Engineer: The target is an antibiotic biosynthesis monooxygenase from Bacillota, possibly one domain of it. The site spans a helical stretch and a neighbouring strand, and the binder is an antibody Fv, numbered sequentially along each chain.

Target: MSNNRENVILYIRFKIKSGKKEEFRELLSANMRAMEHEPAFVSAVLSDDIDNSNEVTLFEIWKGTKESWLKEELPKPYRKRYENKLVDLIDERMISYLTPTNEWRTNLTNNKID

Starting binder: VH: QVQLQESGPGLVKPSETLSLTCTVSGFIKNGVYWHWVRQAPGKGLEWLGVIDINLLLAYNTPFTSRLTISVDTSKNQFSLKLSSVTAADTAVYYCAREYKGVIDHWGQGTLVTVSS VL: EIVLTQSPDFQSVTPKEKVTITCRASQSVESSLHWYQQKPDQSPKLLIKHASTLVSGIPSRFSGSGSGTDFTLTINSLEAEDAATYYCQQSYGFLYTFGQGTKLEIK

A model of the two together, with the target as the first chain:
């Protein structure tokens, strides 16, 4: 039922400033390329909001807990650079820290999400 | 213009919890980080911790077991709690704002004395 | 932890002199190094951001230089009101540190 490892999910919703979506995707892609090399990184899915064209969500899975992520991943310099630039591109960001309980899975997309 | 004001008791007994609040004019939006920094009498500046509206937070390592920083967006406030205080925690406590990687605004500071 | 070491700890200076304060980081902070002035009983005041950018409203006699691990704050012609303690501070990541401070006094 539950897995034997601790994983934490970061569920992130962005409300992007008008006219800034391309710049936002470029900044986020650079951050994702740095992030995906981290040993604790498991996976991420980036999604457009179907009903709100300036909203984007990111669903990240990491090994560890909320505490270990905040202590070990947040302090890394590439995240600071990302955070400092993000302010010019978004109106709002919400982060939820979630514990995965169950997983049911089939194919997610036909294409790799960037 | 952003203004920050610390408030809380100026005297705290040893072993008790130091509790401070920073009230911010024009409280904020993503991309801004809120700091606590302290300065013991005659000593340098010591960073304590940082928080944002999304509860991204980090503490200075020696304080991780005693320090809690929190935010209340409805009151435009963020707060500090430091448990199990000793005389070594006597200091002027500052709240401060970081924007784009730079702490650019400071409160006036409040002296907290730990004494029986 | 990134340790910032300032030099000197204390300097007594004559007005009109050029003053140089250094800050050395224990590892590279790139340009994420900032300088603050603190006068007695006052809050710190930002002087230089990002190693070398003079903050609006700060006199042009103040300048900053360096990158990586070695940084310098310069006051080109010291004035009496510049008597203060000066701190470097790094924001390279989300674990911030200050230098120990450099106190300048007027002779």

Analyst: Every structure and binding effect we discuss is predicted by computation, and none is measured.

Engineer: The first mutant takes heavy glycine 101 to asparagine. The glycine's backbone hydrogen-bonds to target Asn84. Is this predicted to improve on the start?

Analyst: No, a step backward. The asparagine bonds to target Lys80 and Asn84, but light Gly93 loses its backbone bond to Lys80. A side chain here may disturb the arrangement around that lysine.

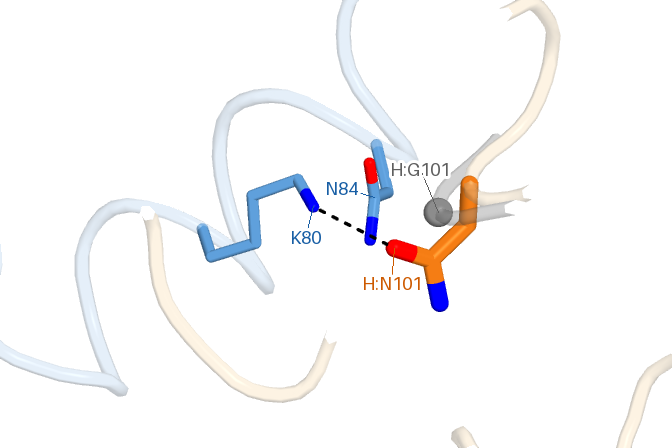
Heavy glycine 101 to asparagine, old residue gray and new orange, with target Lys80 and Asn84 in blue. Throughout, dashed lines are the polar contacts of just the one model drawn; the text follows the consensus of the predictions, so the two can differ.

Engineer: Light Phe94 rests against target Leu74, Lys80 and Glu83. Does predicted binding rise after changing phenylalanine 94 to glutamate?

Analyst: No, it falls sharply, and no reliable binding pose emerges. Trading the ring for an acid probably sacrifices hydrophobic packing and may repel Glu83.

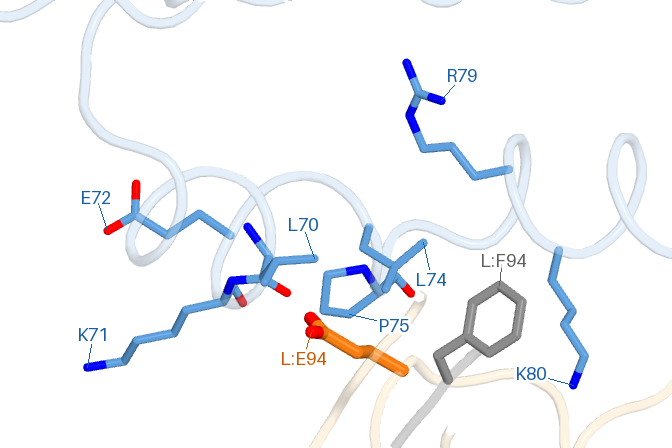
Light phenylalanine 94 to glutamate, overlaid on the earlier pose, near target Leu74, Pro75 and Lys80.

Engineer: Heavy Leu55 only grazes target Leu70 and Tyr97. With leucine 55 to isoleucine, is the modelled complex more or less stable?

Analyst: About equally stable. Isoleucine makes the same marginal contacts, so moving the branch seems to add nothing.

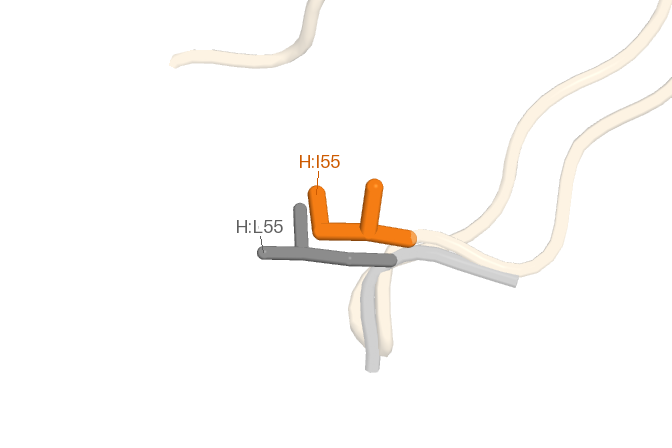
Heavy leucine 55 to isoleucine, with no target residue near enough to draw.

Engineer: Heavy Leu56 nestles against target Trp69, Leu74 and Ile95. Which way does predicted affinity move with leucine 56 to phenylalanine?

Analyst: Downward. The ring keeps those partners and also reaches target Glu83 and Tyr97. The contacts don't explain the loss, though the patch may be too tight for a ring.

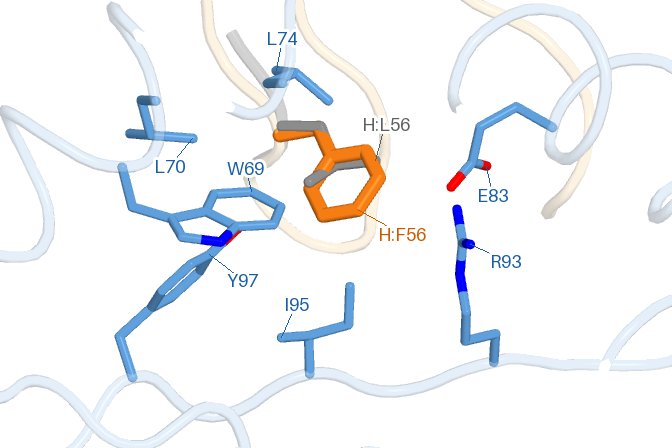
Heavy leucine 56 to phenylalanine, among target Trp69, Leu74, Glu83, Ile95 and Tyr97.

Engineer: Heavy Glu98 forms a salt bridge with target Lys80. Is glutamate 98 to tyrosine a predicted improvement?

Analyst: No, a large step backward, and the binder cannot be placed with confidence. Lys80 likely needs the countercharge, which a bulky neutral ring cannot supply.

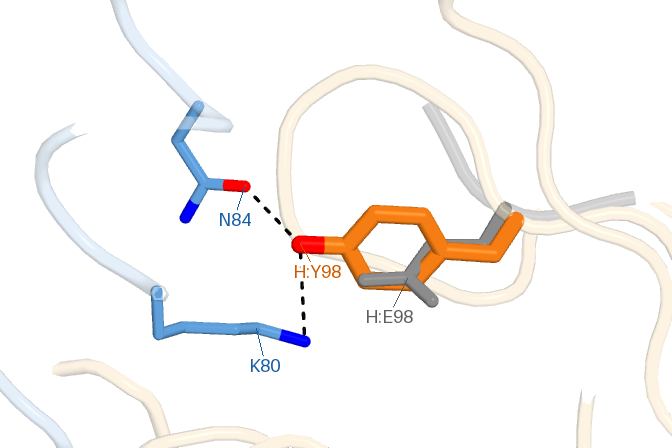
Heavy glutamate 98 to tyrosine, beside target Lys80 and Asn84.

Engineer: The next mutant pairs heavy asparagine 30 to glutamate with light glycine 93 to glutamate. The asparagine brushes target Glu92 and Arg93, while the glycine's backbone bonds to target Lys80. Does computed binding rise?

Analyst: No, it falls steeply, with no dependable pose. Added charge or bulk could be responsible, but neither replacement can be singled out.

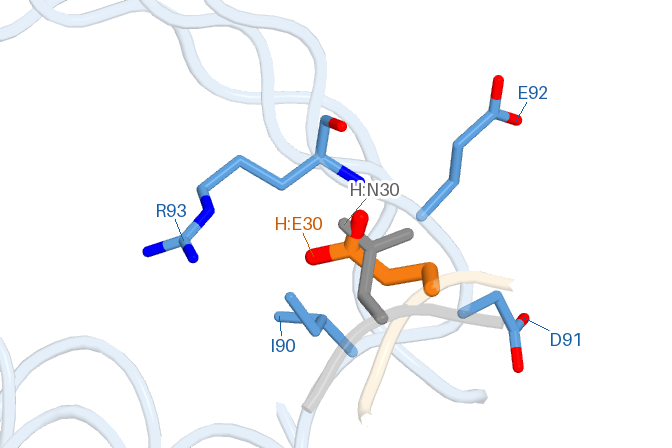
Heavy asparagine 30 to glutamate, near target Asp91, Glu92 and Arg93.

Engineer: Back to heavy Leu55 and its faint contact with target Leu70 and Tyr97. Does leucine 55 to aspartate make the predicted complex more or less stable?

Analyst: More stable, and this becomes the running best. Aspartate forms a salt bridge with target Lys66. Next door, heavy Asn54 gains packing against target Met94 and a hydrogen bond to the backbone of target Ile95. The charge pair plausibly settles this loop against the strand.

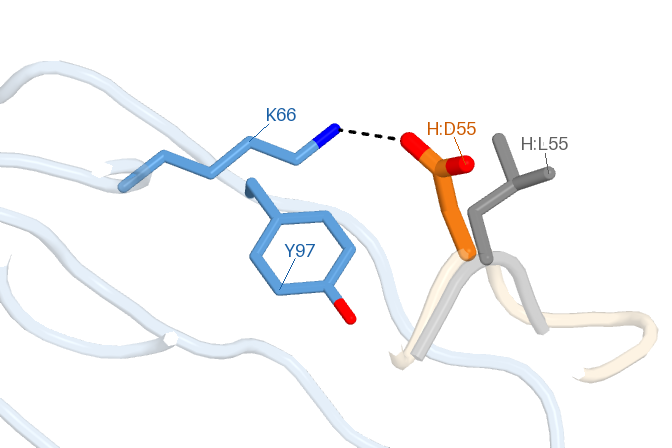
Heavy leucine 55 to aspartate, with target Lys66 and Tyr97.

Engineer: Light Tyr92 lies against target Pro77. Where does expected affinity go with tyrosine 92 to isoleucine?

Analyst: It stays put, so tyrosine remains. Isoleucine also covers the proline, suggesting that this contact needs no aromatic ring.

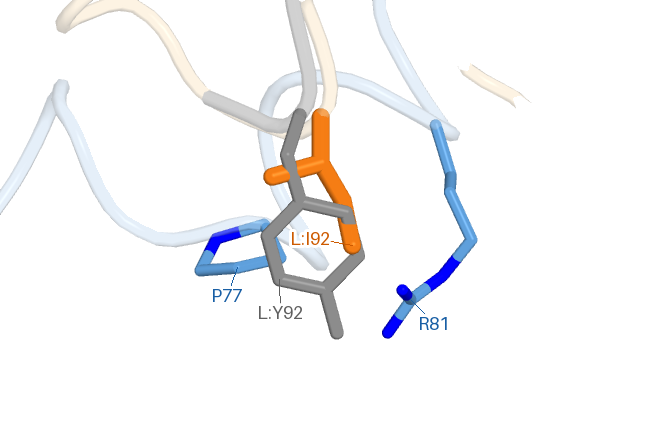
Light tyrosine 92 to isoleucine, beside target Pro77 and Arg81.

Engineer: Light Tyr96 hydrogen-bonds to target Lys80. Is tyrosine 96 to leucine predicted to beat the running best?

Analyst: No, roughly equal. Leucine hardly reaches the lysine, so that particular hydrogen bond appears to contribute little.

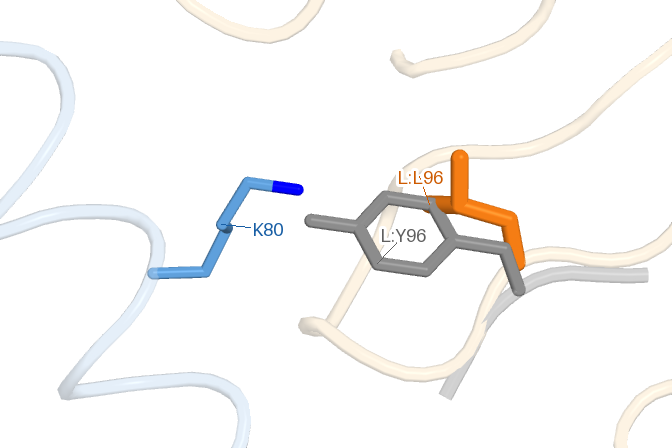
Light tyrosine 96 to leucine, with target Lys80.

Engineer: Heavy Leu57 skims target Leu70 and Leu74. Does modelled binding rise after leucine 57 to isoleucine?

Analyst: No, it stays flat. Isoleucine skims the same pair, presumably because it reaches no farther than leucine.

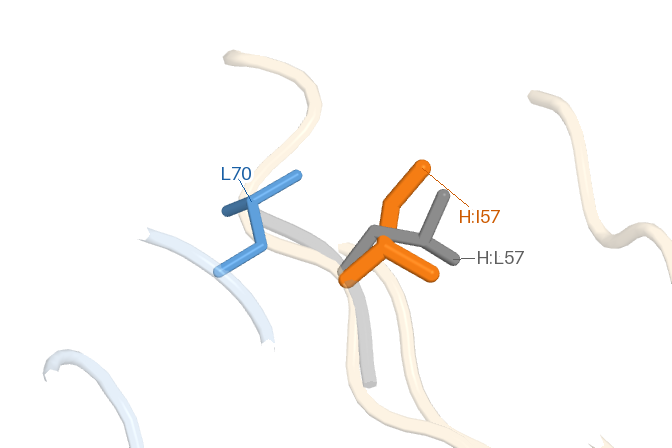
Heavy leucine 57 to isoleucine, near target Leu70.

Engineer: At that same glancing contact, take heavy leucine 57 to histidine. Is the computed complex more or less stable?

Analyst: More stable, so heavy His57 joins Asp55 in the running best. It packs against target Leu70, and its flat ring may meet that side chain better than either branched residue does.

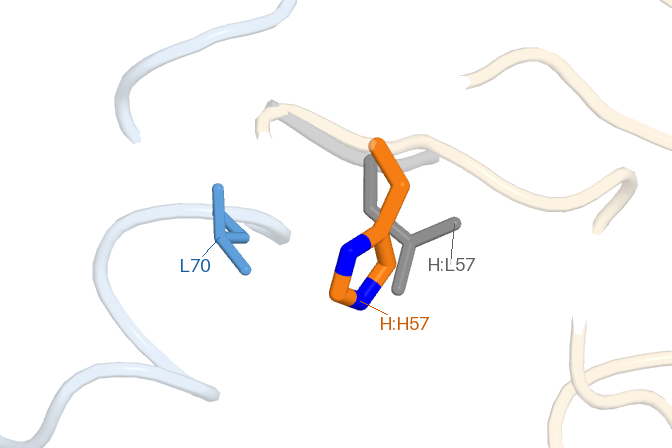
Heavy leucine 57 to histidine, near target Leu70.

Engineer: Light Glu30 forms a salt bridge with target Arg81, and light Leu95 sits on target Pro75. Which way does predicted affinity move with glutamate 30 to tryptophan plus leucine 95 to isoleucine?

Analyst: Far downward. Isoleucine keeps the proline contact, but tryptophan finds no lasting partner, and light Ser91 and Gly93 lose their backbone bonds to target Lys80. The lost polar contacts are a likely cause, though the replacements' effects cannot be separated.

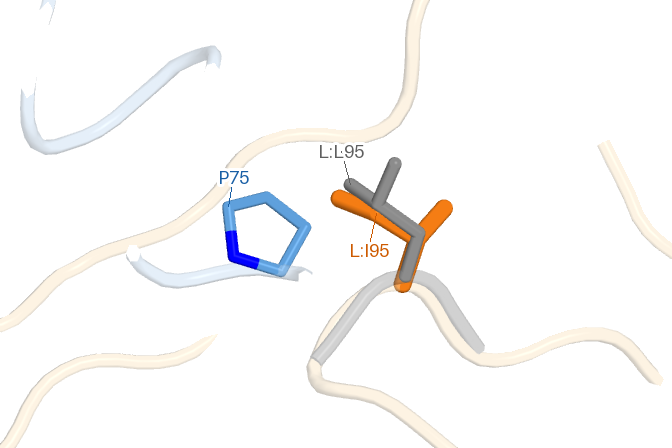
Light leucine 95 to isoleucine, beside target Pro75.

Engineer: Light Ser91 bonds to target Lys80 through its backbone. Is serine 91 to alanine expected to be an improvement?

Analyst: No, about level. Alanine keeps the backbone bond, so the hydroxyl looks dispensable. The running best retains serine.

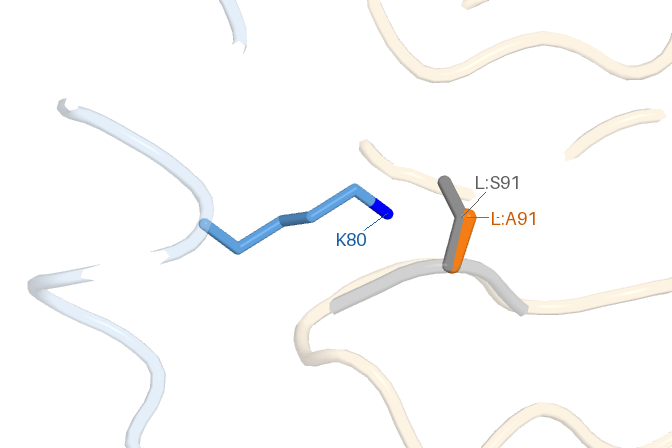
Light serine 91 to alanine, with target Lys80.

Engineer: Heavy Tyr33 hydrogen-bonds to target Glu83, and light Gly93 has its backbone bond to target Lys80. Does predicted binding rise with tyrosine 33 to arginine and glycine 93 to tryptophan together?

Analyst: No, it falls. Arginine holds no steady contact. Tryptophan bonds to the backbone of target Pro75 and spreads over Pro75, Arg79, Lys80 and Glu83. Light Glu30 and Tyr92 now engage Lys80, but heavy Glu98, Tyr99 and Gly101 lose their respective holds on target Lys80, Val87 and Asn84. The pair seems to gain light-chain contacts at the expense of heavy CDR3.

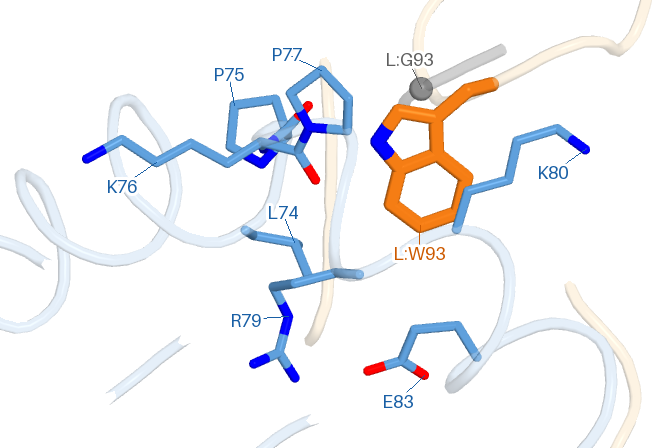
Light glycine 93 to tryptophan, among target Pro75, Arg79, Lys80 and Glu83.

Engineer: Heavy Asp55 pairs with target Lys66. With aspartate 55 to tyrosine, is the modelled complex more or less stable?

Analyst: Less stable. Tyrosine loses the salt bridge and merely brushes target Leu70 and Tyr97, as leucine and isoleucine do. That points to negative charge as the useful feature here.

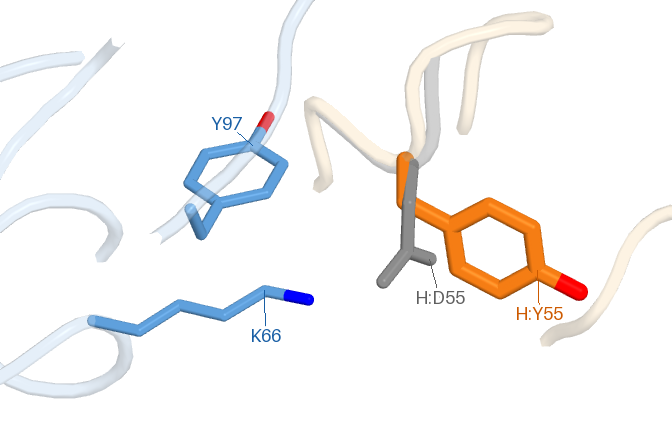
Heavy aspartate 55 to tyrosine, with target Lys66 and Tyr97.

Engineer: In the running best, heavy Asn30 lies against target Glu92 and Arg93 and bonds to the Arg93 backbone, while heavy His57 meets target Leu70. Where does computed affinity go with asparagine 30 to glycine plus histidine 57 to leucine?

Analyst: Downward. Glycine has no persistent contact, and leucine again just skims target Leu70 and Leu74. Leucine alone already ranks below histidine, so the glycine's share is uncertain.

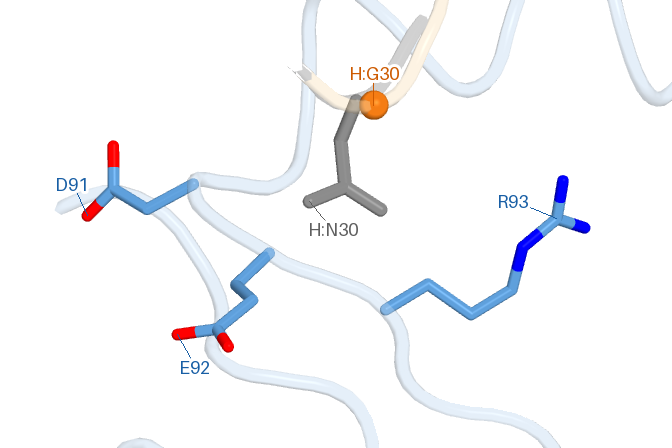
Heavy asparagine 30 to glycine, near target Asp91, Glu92 and Arg93.

Engineer: Take heavy tyrosine 33 to tryptophan with light glycine 93 to threonine. The old residues bond to target Glu83 and Lys80, respectively. Is this mutant predicted to improve on the running best?

Analyst: Yes, an improvement, and both replacements carry forward. Tryptophan packs against Glu83 and threonine against target Pro77. Light Tyr96 trades its hydrogen bond to Lys80 for packing, and heavy Leu56 loses touch with target Leu74. A closer surface fit may outweigh the lost bonds, but neither replacement can be credited alone.

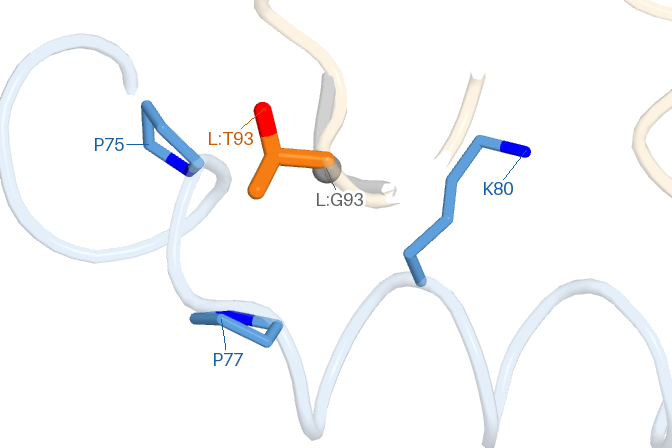
Light glycine 93 to threonine, beside target Pro75, Pro77 and Lys80.

Engineer: Heavy Asn30 still touches target Glu92 and Arg93 and bonds to the latter's backbone. Does predicted binding rise after asparagine 30 to aspartate?

Analyst: No, it stays flat, and asparagine is kept. Aspartate gives up the Glu92 contact but preserves both interactions with Arg93, probably because its shape is so similar.

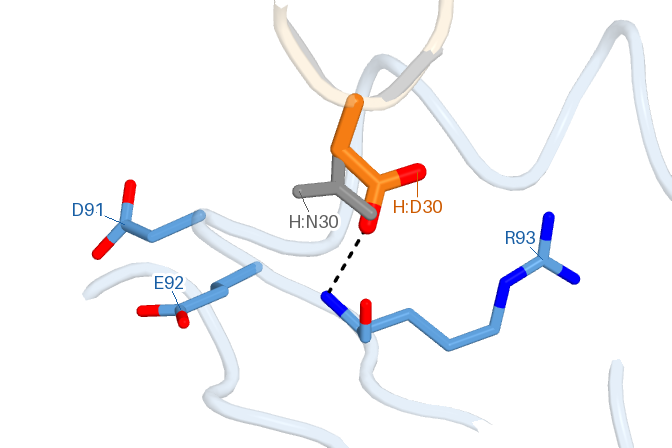
Heavy asparagine 30 to aspartate, near target Asp91, Glu92 and Arg93.

Engineer: Which design ranks highest overall?

Analyst: The one combining heavy tyrosine 33 to tryptophan, leucine 55 to aspartate and leucine 57 to histidine with light glycine 93 to threonine. It is predicted to bind far better than the start, with a confidently modelled interface.

Its sequence: VH: QVQLQESGPGLVKPSETLSLTCTVSGFIKNGVWWHWVRQAPGKGLEWLGVIDINDLHAYNTPFTSRLTISVDTSKNQFSLKLSSVTAADTAVYYCAREYKGVIDHWGQGTLVTVSS VL: EIVLTQSPDFQSVTPKEKVTITCRASQSVESSLHWYQQKPDQSPKLLIKHASTLVSGIPSRFSGSGSGTDFTLTINSLEAEDAATYYCQQSYTFLYTFGQGTKLEIK

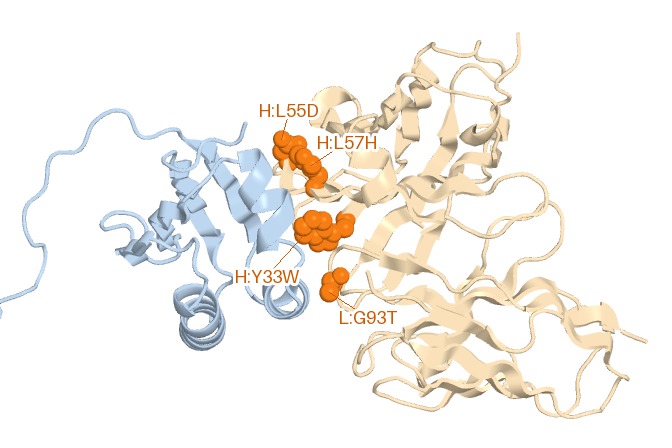
The whole final complex, target pale blue and binder pale orange, with side chains that differ from the start as orange spheres.

Engineer: What does this target want from a binder?

Analyst: The predictions favor acids facing its lysines: heavy Glu98 at target Lys80, and heavy Asp55 at target Lys66. The best design also keeps salt bridges from light Glu30, heavy Asp52 and heavy Lys100 to target Arg81, Arg93 and Asp88, respectively, though no mutant isolates their value.

For packing, they favor phenylalanine at light 94, leucine over phenylalanine at heavy 56, histidine at heavy 57, and heavy Trp33 together with light Thr93. Small polar side chains at heavy 30 and 54 bond to the backbone of the target's strand. Light 91, 92 and 96 each tolerate a smaller nonpolar residue.

They argue against removing those lysine partners, putting an acid at light 94, or adding bulk that rearranges the contacts around target Lys80, as asparagine at heavy 101 appears to do. A side chain that touches more of the target can still lower predicted affinity.